# Side-chain swaps in a minibinder against an SCP2 domain-containing protein

The surface this binder covers on its target, an SCP2 domain-containing protein, is made of helices and adjoining loops, with nonpolar side chains lying among several arginines. The 78-residue helical minibinder meets it mainly through helices 3 and 4.

Target sequence: MTEATEQFFASLPARAPEILRTPIGGALRIELSDGHRTEHWLVRMGPGTAEVSQDPEPADAVWYCSVDLFDRLVTGRAQALAALFRNESTYTGNVVLLLAFRRFFPPPPGTRDPRDVAREHVRQKR

Starting binder: SVVKEMFELGKDPANDKKLAALVKKVLEKLSKKEQQRKIQEIFESLKQLFAENGKSDEAVSAAMNILDMAEAFDEELN

Computed backbone of the complex, before any changes:
């Protein structure tokens, strides 16, 4: 497990009030594999809250990633939806949990926050 | 289907205004719970379209853009 990935998970509870703005609730399990071992992270999300554990608990959705892919995600060198559509990761369950969770990742350098892009399109329609 | 229309619009950045309008139209009359179910339906439809169309950079960008807009409208409309 990389240091960046561990720091990322440790950061979620303090960042959740800013990041999790919609009333979404549920448990997302992230399974990280390097081809030999798989580590499990559970993130229980609610309005403005994120609780993180590594206990084997039931989840509403499961996201299977390589350790290398997740390191790229947490360092802004990849995007979660792109990786999913390119089959670089596997996801089961309600996608809304991934959509909420992915906001915790930094954007790649030189890219805009997707919320800002969508807000501009909404503003132009008004 | 409406998702196929979204996908074809999303392949060309020149259509971003039309794409945003279509996504907003699909979501704007739904309750919060219905919007979340619709977003899941859009996601599943996009996965199916990838099986039919391949994984070009334009296709991936279109699918991401659609879901980003859907989530943003879910936030902004409610």
């Amino acid at each position: 497990m990389t240091e960046a990935t561990e720091q990322f998970f440790a950061s979620l509870p303090a960042r959740a009030p800013e990041i999790l703005r919609t009333p979404i609730g549920g448990a997302l399990r992230i399974e990280l594999s390097d081809g030999h071992r798989t580590e499990h992270w559970l993130v229980r999300m609610g309005p403005g809250t994120a609780e993180v554990s590594q206990d084997p608990e039931p989840a509403d959705a499961v996201w299977y990633c390589s350790v290398d892919l997740f390191d790229r995600l947490v360092t802004g060198r990849a995007q979660a939806l792109a990786a999913l559509f390119r089959n670089e990761s596997t996801y089961t369950g309600n996608v809304v949990l991934l959509l909420a969770f992915r906001r915790f990742f930094p954007p790649p350098p030189g890219t805009r926050d997707p919320r800002d892009v969508a807000r501009e399109h909404v503003r132009q329609k008004r | 289907s409406v998702v196929k229309e979204m996908f074809e619009l999303g392949k060309d950045p020149a259509n971003d205004k039309k794409l945003a309008a279509l996504v907003k139209k699909v979501l704007e009359k739904l309750s919060k719970k219905e919007q979340q179910r619709k977003i899941q339906e859009i996601f599943e439809s996009l996965k199916q379209l990838f099986a039919e169309n391949g994984k070009s950079d334009e296709a991936v960008s279109a699918a991401m853009n659609i879901l980003d807009m859907a989530e943003a409208f879910d936030e902004e409309l409610n």

All structures and binding changes here are computed predictions, not laboratory observations. Each step makes one or more swaps in the incumbent, the best design so far, and they carry forward only if the variant replaces it. Swapped positions always belong to the binder.

## Step 1: M to Y at position 64

What happens when tyrosine replaces this methionine in helix 4?

Result: Computed binding goes down, and the starting design stays. Methionine lies against the target's Q79, L81 and A82, whereas tyrosine keeps only L81. A flexible chain probably follows this surface better than a rigid ring.

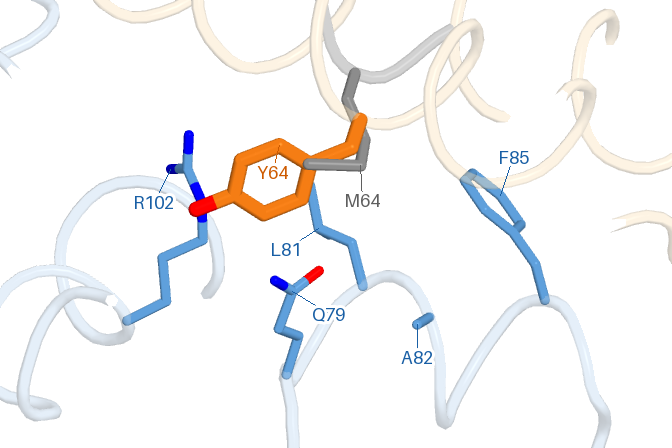
M to Y at position 64, with the old side chain gray, the new one orange, and target Q79, L81, A82, F85 and R102 blue. These views use one predicted model apiece and draw its polar contacts as dashes; the discussion ignores those that don't recur across predictions.

## Step 2: K to Y at position 24

How does a tyrosine fare in place of lysine in helix 2?

Result: The calculation favors the swap, giving a new incumbent. Lysine has no lasting contact with the target, while tyrosine rests against target H121, V122 and K125. The added packing plausibly outweighs the contact lost between binder A20 and target H121.

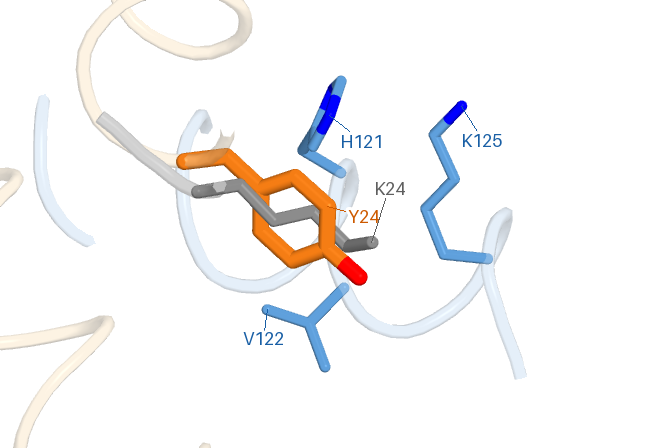
K to Y at position 24, beside target H121, V122 and K125.

## Step 3: E to K at position 76

What does reversing a charge near the end of helix 4 do?

Result: Computed binding drops, so E76 stays. Glutamate touches target R119 and V122 and forms a salt bridge with that arginine. Lysine holds on to neither, and its positive charge is probably unwelcome on this arginine-rich stretch.

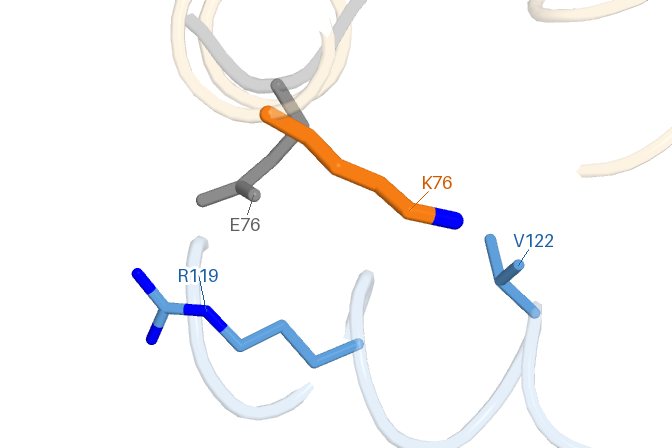
E to K at position 76, with target R119 and V122.

## Step 4: E to W at position 71

Is a large aromatic side chain preferable to this acid in helix 4?

Result: The swap is disfavored by the calculation and set aside. Glutamate forms salt bridges with target R102, R103 and R115. Tryptophan keeps a contact with target L99 and adds V96 and A100, but that nonpolar packing apparently cannot repay the lost charge pairing.

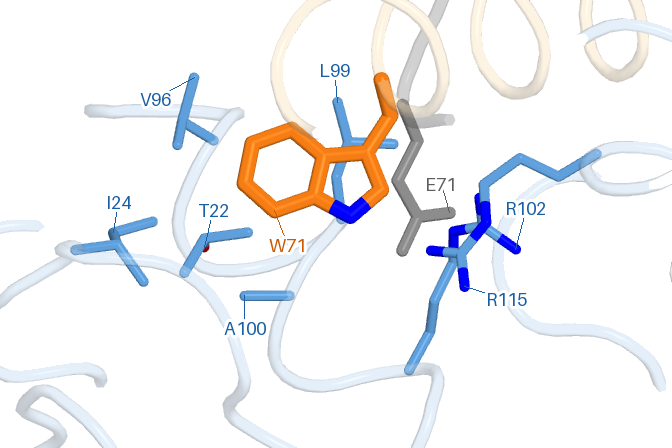
E to W at position 71, among target V96, L99, A100, R102 and R115.

## Step 5: Q to Y at position 40

What follows when this glutamine in helix 3 becomes tyrosine?

Result: Computed binding goes down, and the incumbent holds. The glutamine amide hydrogen-bonds to the backbone of target G93 and V95. Tyrosine still touches V95 but makes neither bond, which likely accounts for the decline.

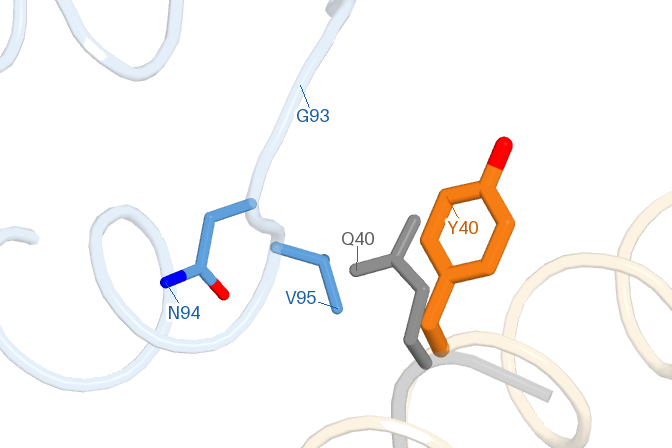
Q to Y at position 40, facing target G93, N94 and V95.

## Step 6: F to T at position 73

Does it matter if this ring in helix 4 gives way to threonine?

Result: Computed binding is about level, so the incumbent keeps F73. Phenylalanine reaches target A118, H121 and V122, and threonine only V122. New contacts elsewhere may compensate, including a salt bridge from binder E76 to target R123.

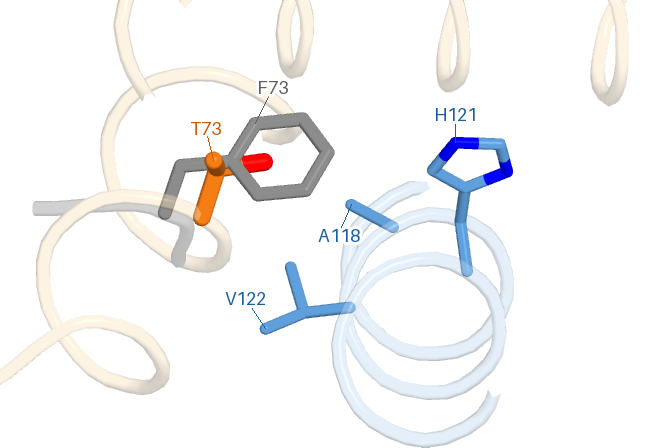
F to T at position 73, near target A118, H121 and V122.

## Step 7: D to F at position 74

How does the next position along respond to phenylalanine?

Result: Computed binding goes up, and F74 joins Y24 in the incumbent. Aspartate has no stable partner on the target, but the ring settles against target T22, P23 and V96, probably burying nonpolar surface. Binder K32 and N78 also gain contacts with target P23.

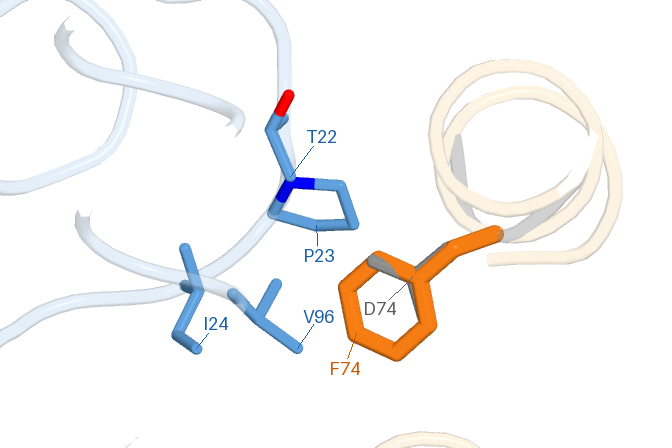
D to F at position 74, with target T22, P23 and V96.

## Step 8: D to N at position 57

What is the effect of turning this helix 4 acid into an amide?

Result: The calculation has no clear preference, and D57 remains. The salt bridge to target R86 becomes a hydrogen bond with the same residue, suggesting that a neutral polar partner is enough here.

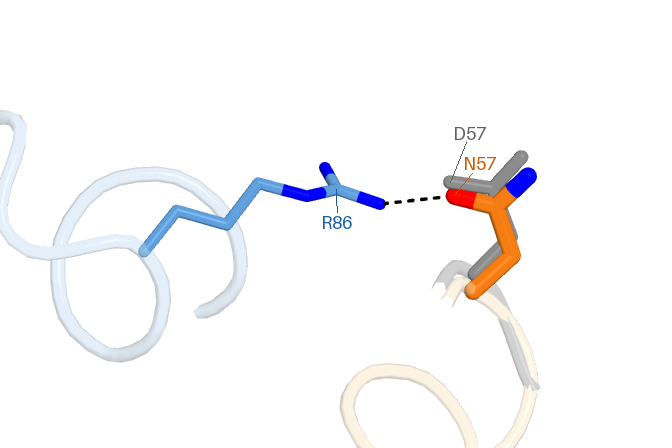
D to N at position 57, beside target R86.

## Step 9: Q to N at position 40, L to M at position 67, F to T at position 73

How do a shorter amide in helix 3 and a methionine and threonine in helix 4 fare together?

Result: The combination is favored by the calculation, and all three swaps carry forward. N40 keeps the hydrogen bond to the backbone of target V95 and bonds to N94 instead of G93. M67 retains leucine's contacts with target L81 and F85 while also reaching L99. T73 keeps only target V122, as binder A20 picks up target V117 and A118 and binder E76 pairs with target R123.

No single swap can take the credit. The threonine makes little difference alone in step 6, and the other two are not tested separately.

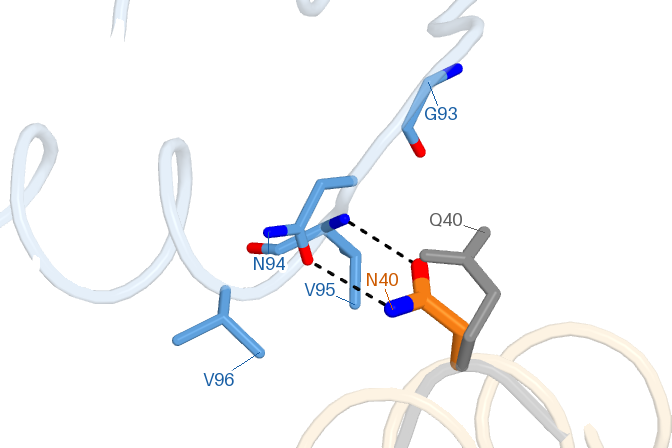
Q to N at position 40, alongside target G93, N94, V95 and V96.

## Step 10: Q to R at position 36, M to D at position 69, N to W at position 78

What comes of adding arginine to helix 3, aspartate to helix 4 and tryptophan to the tail?

Result: Computed binding falls sharply, and none of the swaps is kept. R36 stays against target V96, though its hydrogen bond to target N94 now involves backbone. W78 touches target P23, as asparagine does. D69 only grazes target P114 and A118, where methionine sits snugly, and binder P13, D16 and N65 lose their contacts with target R112, V117 and P114, respectively.

Putting a charge against a nonpolar patch at position 69 is a plausible cause, but the effects of the three swaps cannot be separated.

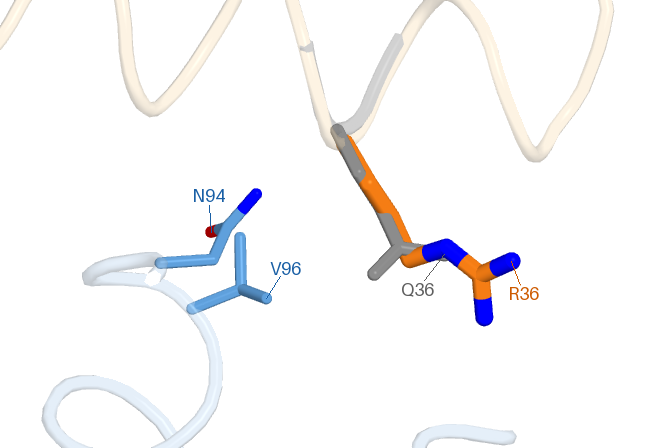
Q to R at position 36, with target N94 and V96.

## Step 11: F to V at position 50

How does a smaller nonpolar side chain do here in helix 3?

Result: Computed binding rises, and V50 enters the incumbent. Both side chains touch target F85, and binder V60 now reaches it too. Valine may let its neighbors close around the target's ring, although the contacts alone do not settle the reason.

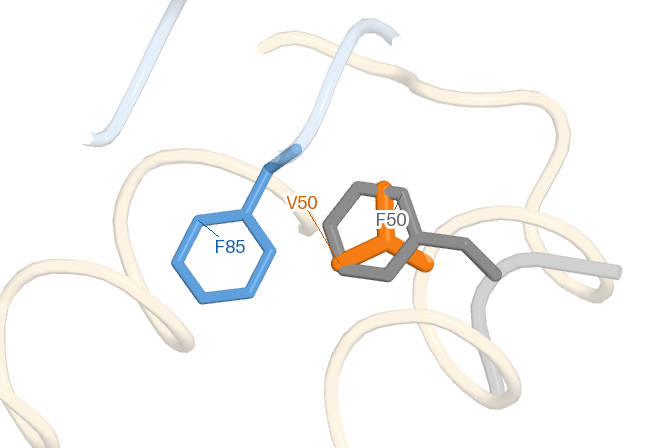
F to V at position 50, next to target F85.

## Step 12: G to A at position 10, D to N at position 12, N to K at position 65

What do swaps in helix 1, the following loop and helix 4 add up to?

Result: Computed binding hardly moves, and the incumbent stands. Positions 10 and 12 have no persistent target contact before or after, and K65 meets target P114 as asparagine does. Binder D16 loses its hold on target R112 and V117, with no evident net cost.

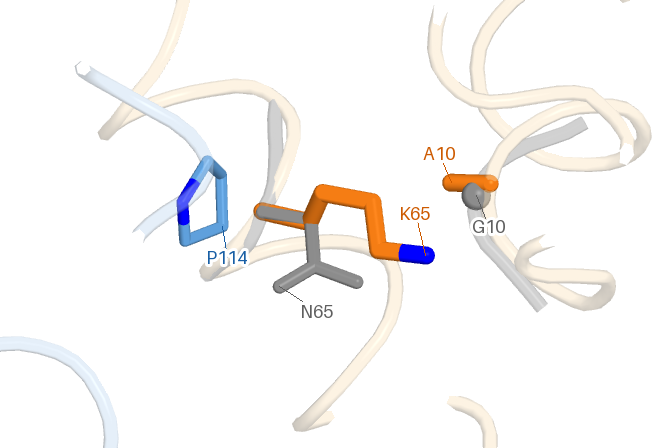
N to K at position 65 and G to A at position 10, with target P114.

## Step 13: Y to I at position 24

How does isoleucine compare with the tyrosine in helix 2?

Result: The calculation rates them about equally, so Y24 stays. Isoleucine keeps target V122 and K125 but gives up H121, which binder D16 and A20 take up while leaving target V117. Taken with step 2, this suggests that the position rewards packing without requiring a ring.

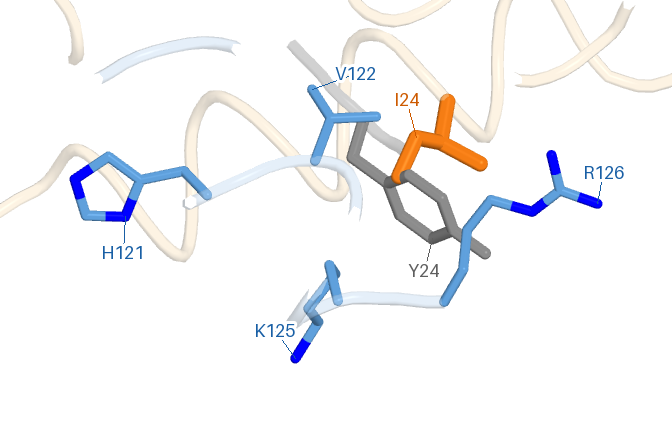
Y to I at position 24, near target H121, V122, K125 and R126.

## Step 14: D to F at position 68

What happens when this aspartate in the middle of helix 4 becomes aromatic?

Result: Computed binding is essentially unchanged, and D68 is retained. Aspartate forms a salt bridge with target R102 but also sits near the like charge of target D113. Phenylalanine removes both interactions, lies against target L81 and R102, and keeps P114 and R115. The gains and losses may cancel.

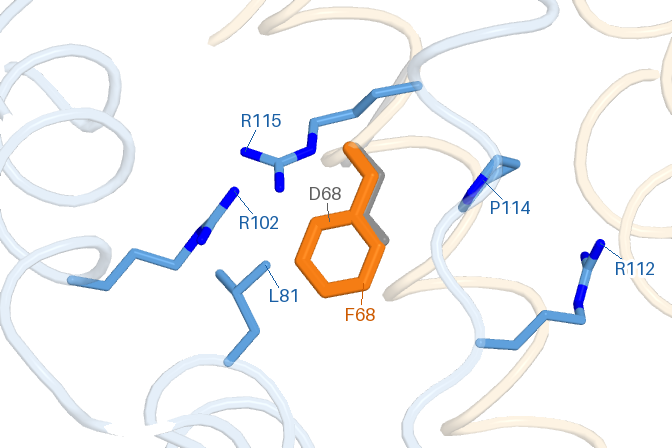
D to F at position 68, among target L81, R102, R112, P114 and R115.

## Step 15: K to S at position 32

Does shortening this side chain in helix 3 make a difference?

Result: The swap is neither favored nor disfavored by the calculation and is not kept. Lysine touches target P23 and hydrogen-bonds to its backbone. Serine does neither, and binder F74 also loses that proline, so these contacts seem to contribute little.

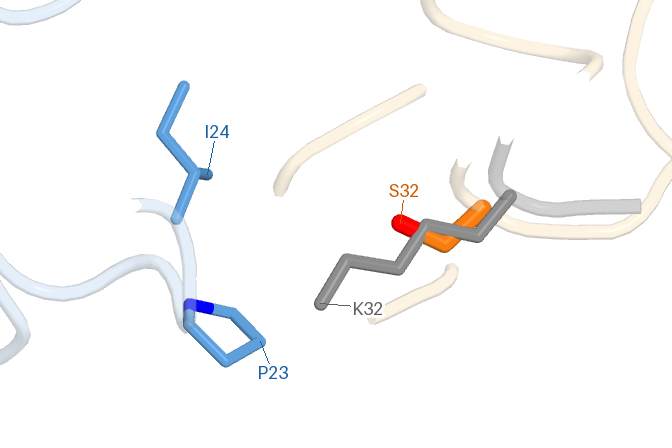
K to S at position 32, beside target P23 and I24.

## Step 16: K to Y at position 55

What does tyrosine do in the loop between helices 3 and 4?

Result: Computed binding stays about where it is, leaving K55 in place. Both residues lean on target R86. Tyrosine trades lysine's hydrogen bond to that residue's backbone for a bond and packing with target N87, apparently an even exchange.

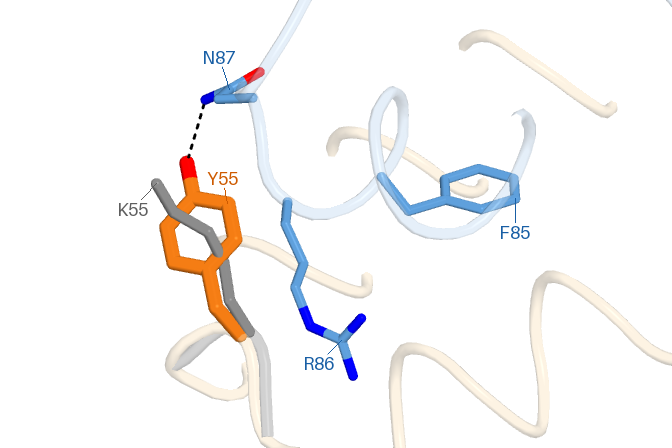
K to Y at position 55, with target F85, R86 and N87.

## Step 17: K to R at position 32

How does a different positive side chain fare at this helix 3 position?

Result: The calculation finds little difference, and the incumbent keeps K32. Arginine reproduces lysine's packing and backbone hydrogen bond at target P23. Together with the serine variant, this points to a tolerant position.

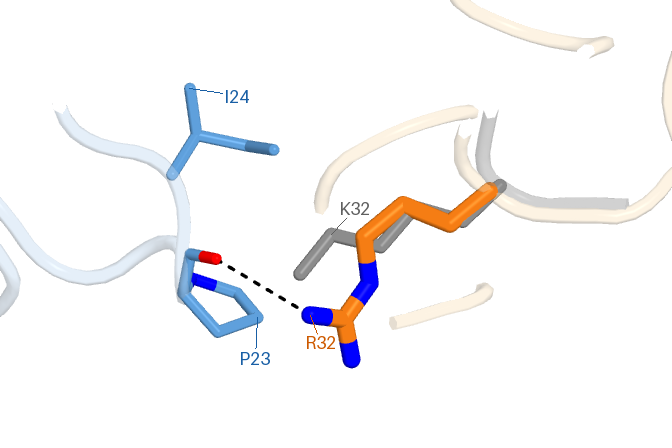
K to R at position 32, beside target P23 and I24.

## The overall best design

The incumbent from step 11 is the overall best, with computed binding far above that of the start and a confidently predicted interface. It carries Y24, N40, V50, M67, T73 and F74.

Final binder: SVVKEMFELGKDPANDKKLAALVYKVLEKLSKKEQQRKINEIFESLKQLVAENGKSDEAVSAAMNIMDMAEATFEELN

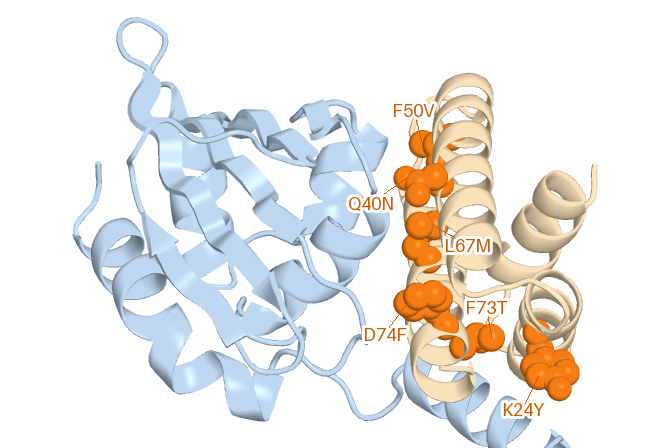
The whole final complex, with the target pale blue, the binder pale orange, and side chains that differ from the start as orange spheres.

## What this target wants from a binder

The predictions favor a nonpolar center around target L81, A82 and F85, supplied by binder F43, L46, V50, V60, A63, M64 and M67. Fit seems to matter more than bulk, since valine is preferred to phenylalanine at position 50 and methionine to tyrosine at 64. Farther out, they favor side chains that pack against the target: tyrosine or isoleucine at 24 against target V122 and K125, and phenylalanine at 74 against target T22 and V96.

Among polar contacts, the calculation favors glutamates at binder positions 71 and 76, facing the target's arginines, and an amide at 40 that can hydrogen-bond to the backbone of target V95. Binder positions 32, 55, 57, 68 and 73 tolerate the alternatives tried, so not every salt bridge or hydrogen bond appears essential.

The predictions argue against replacing the acid at 71 with tryptophan, reversing the charge at 76, or putting tyrosine at 40 or 64. They weigh most heavily against combining R36, D69 and W78, which makes a nonpolar residue at 69 the cautious choice.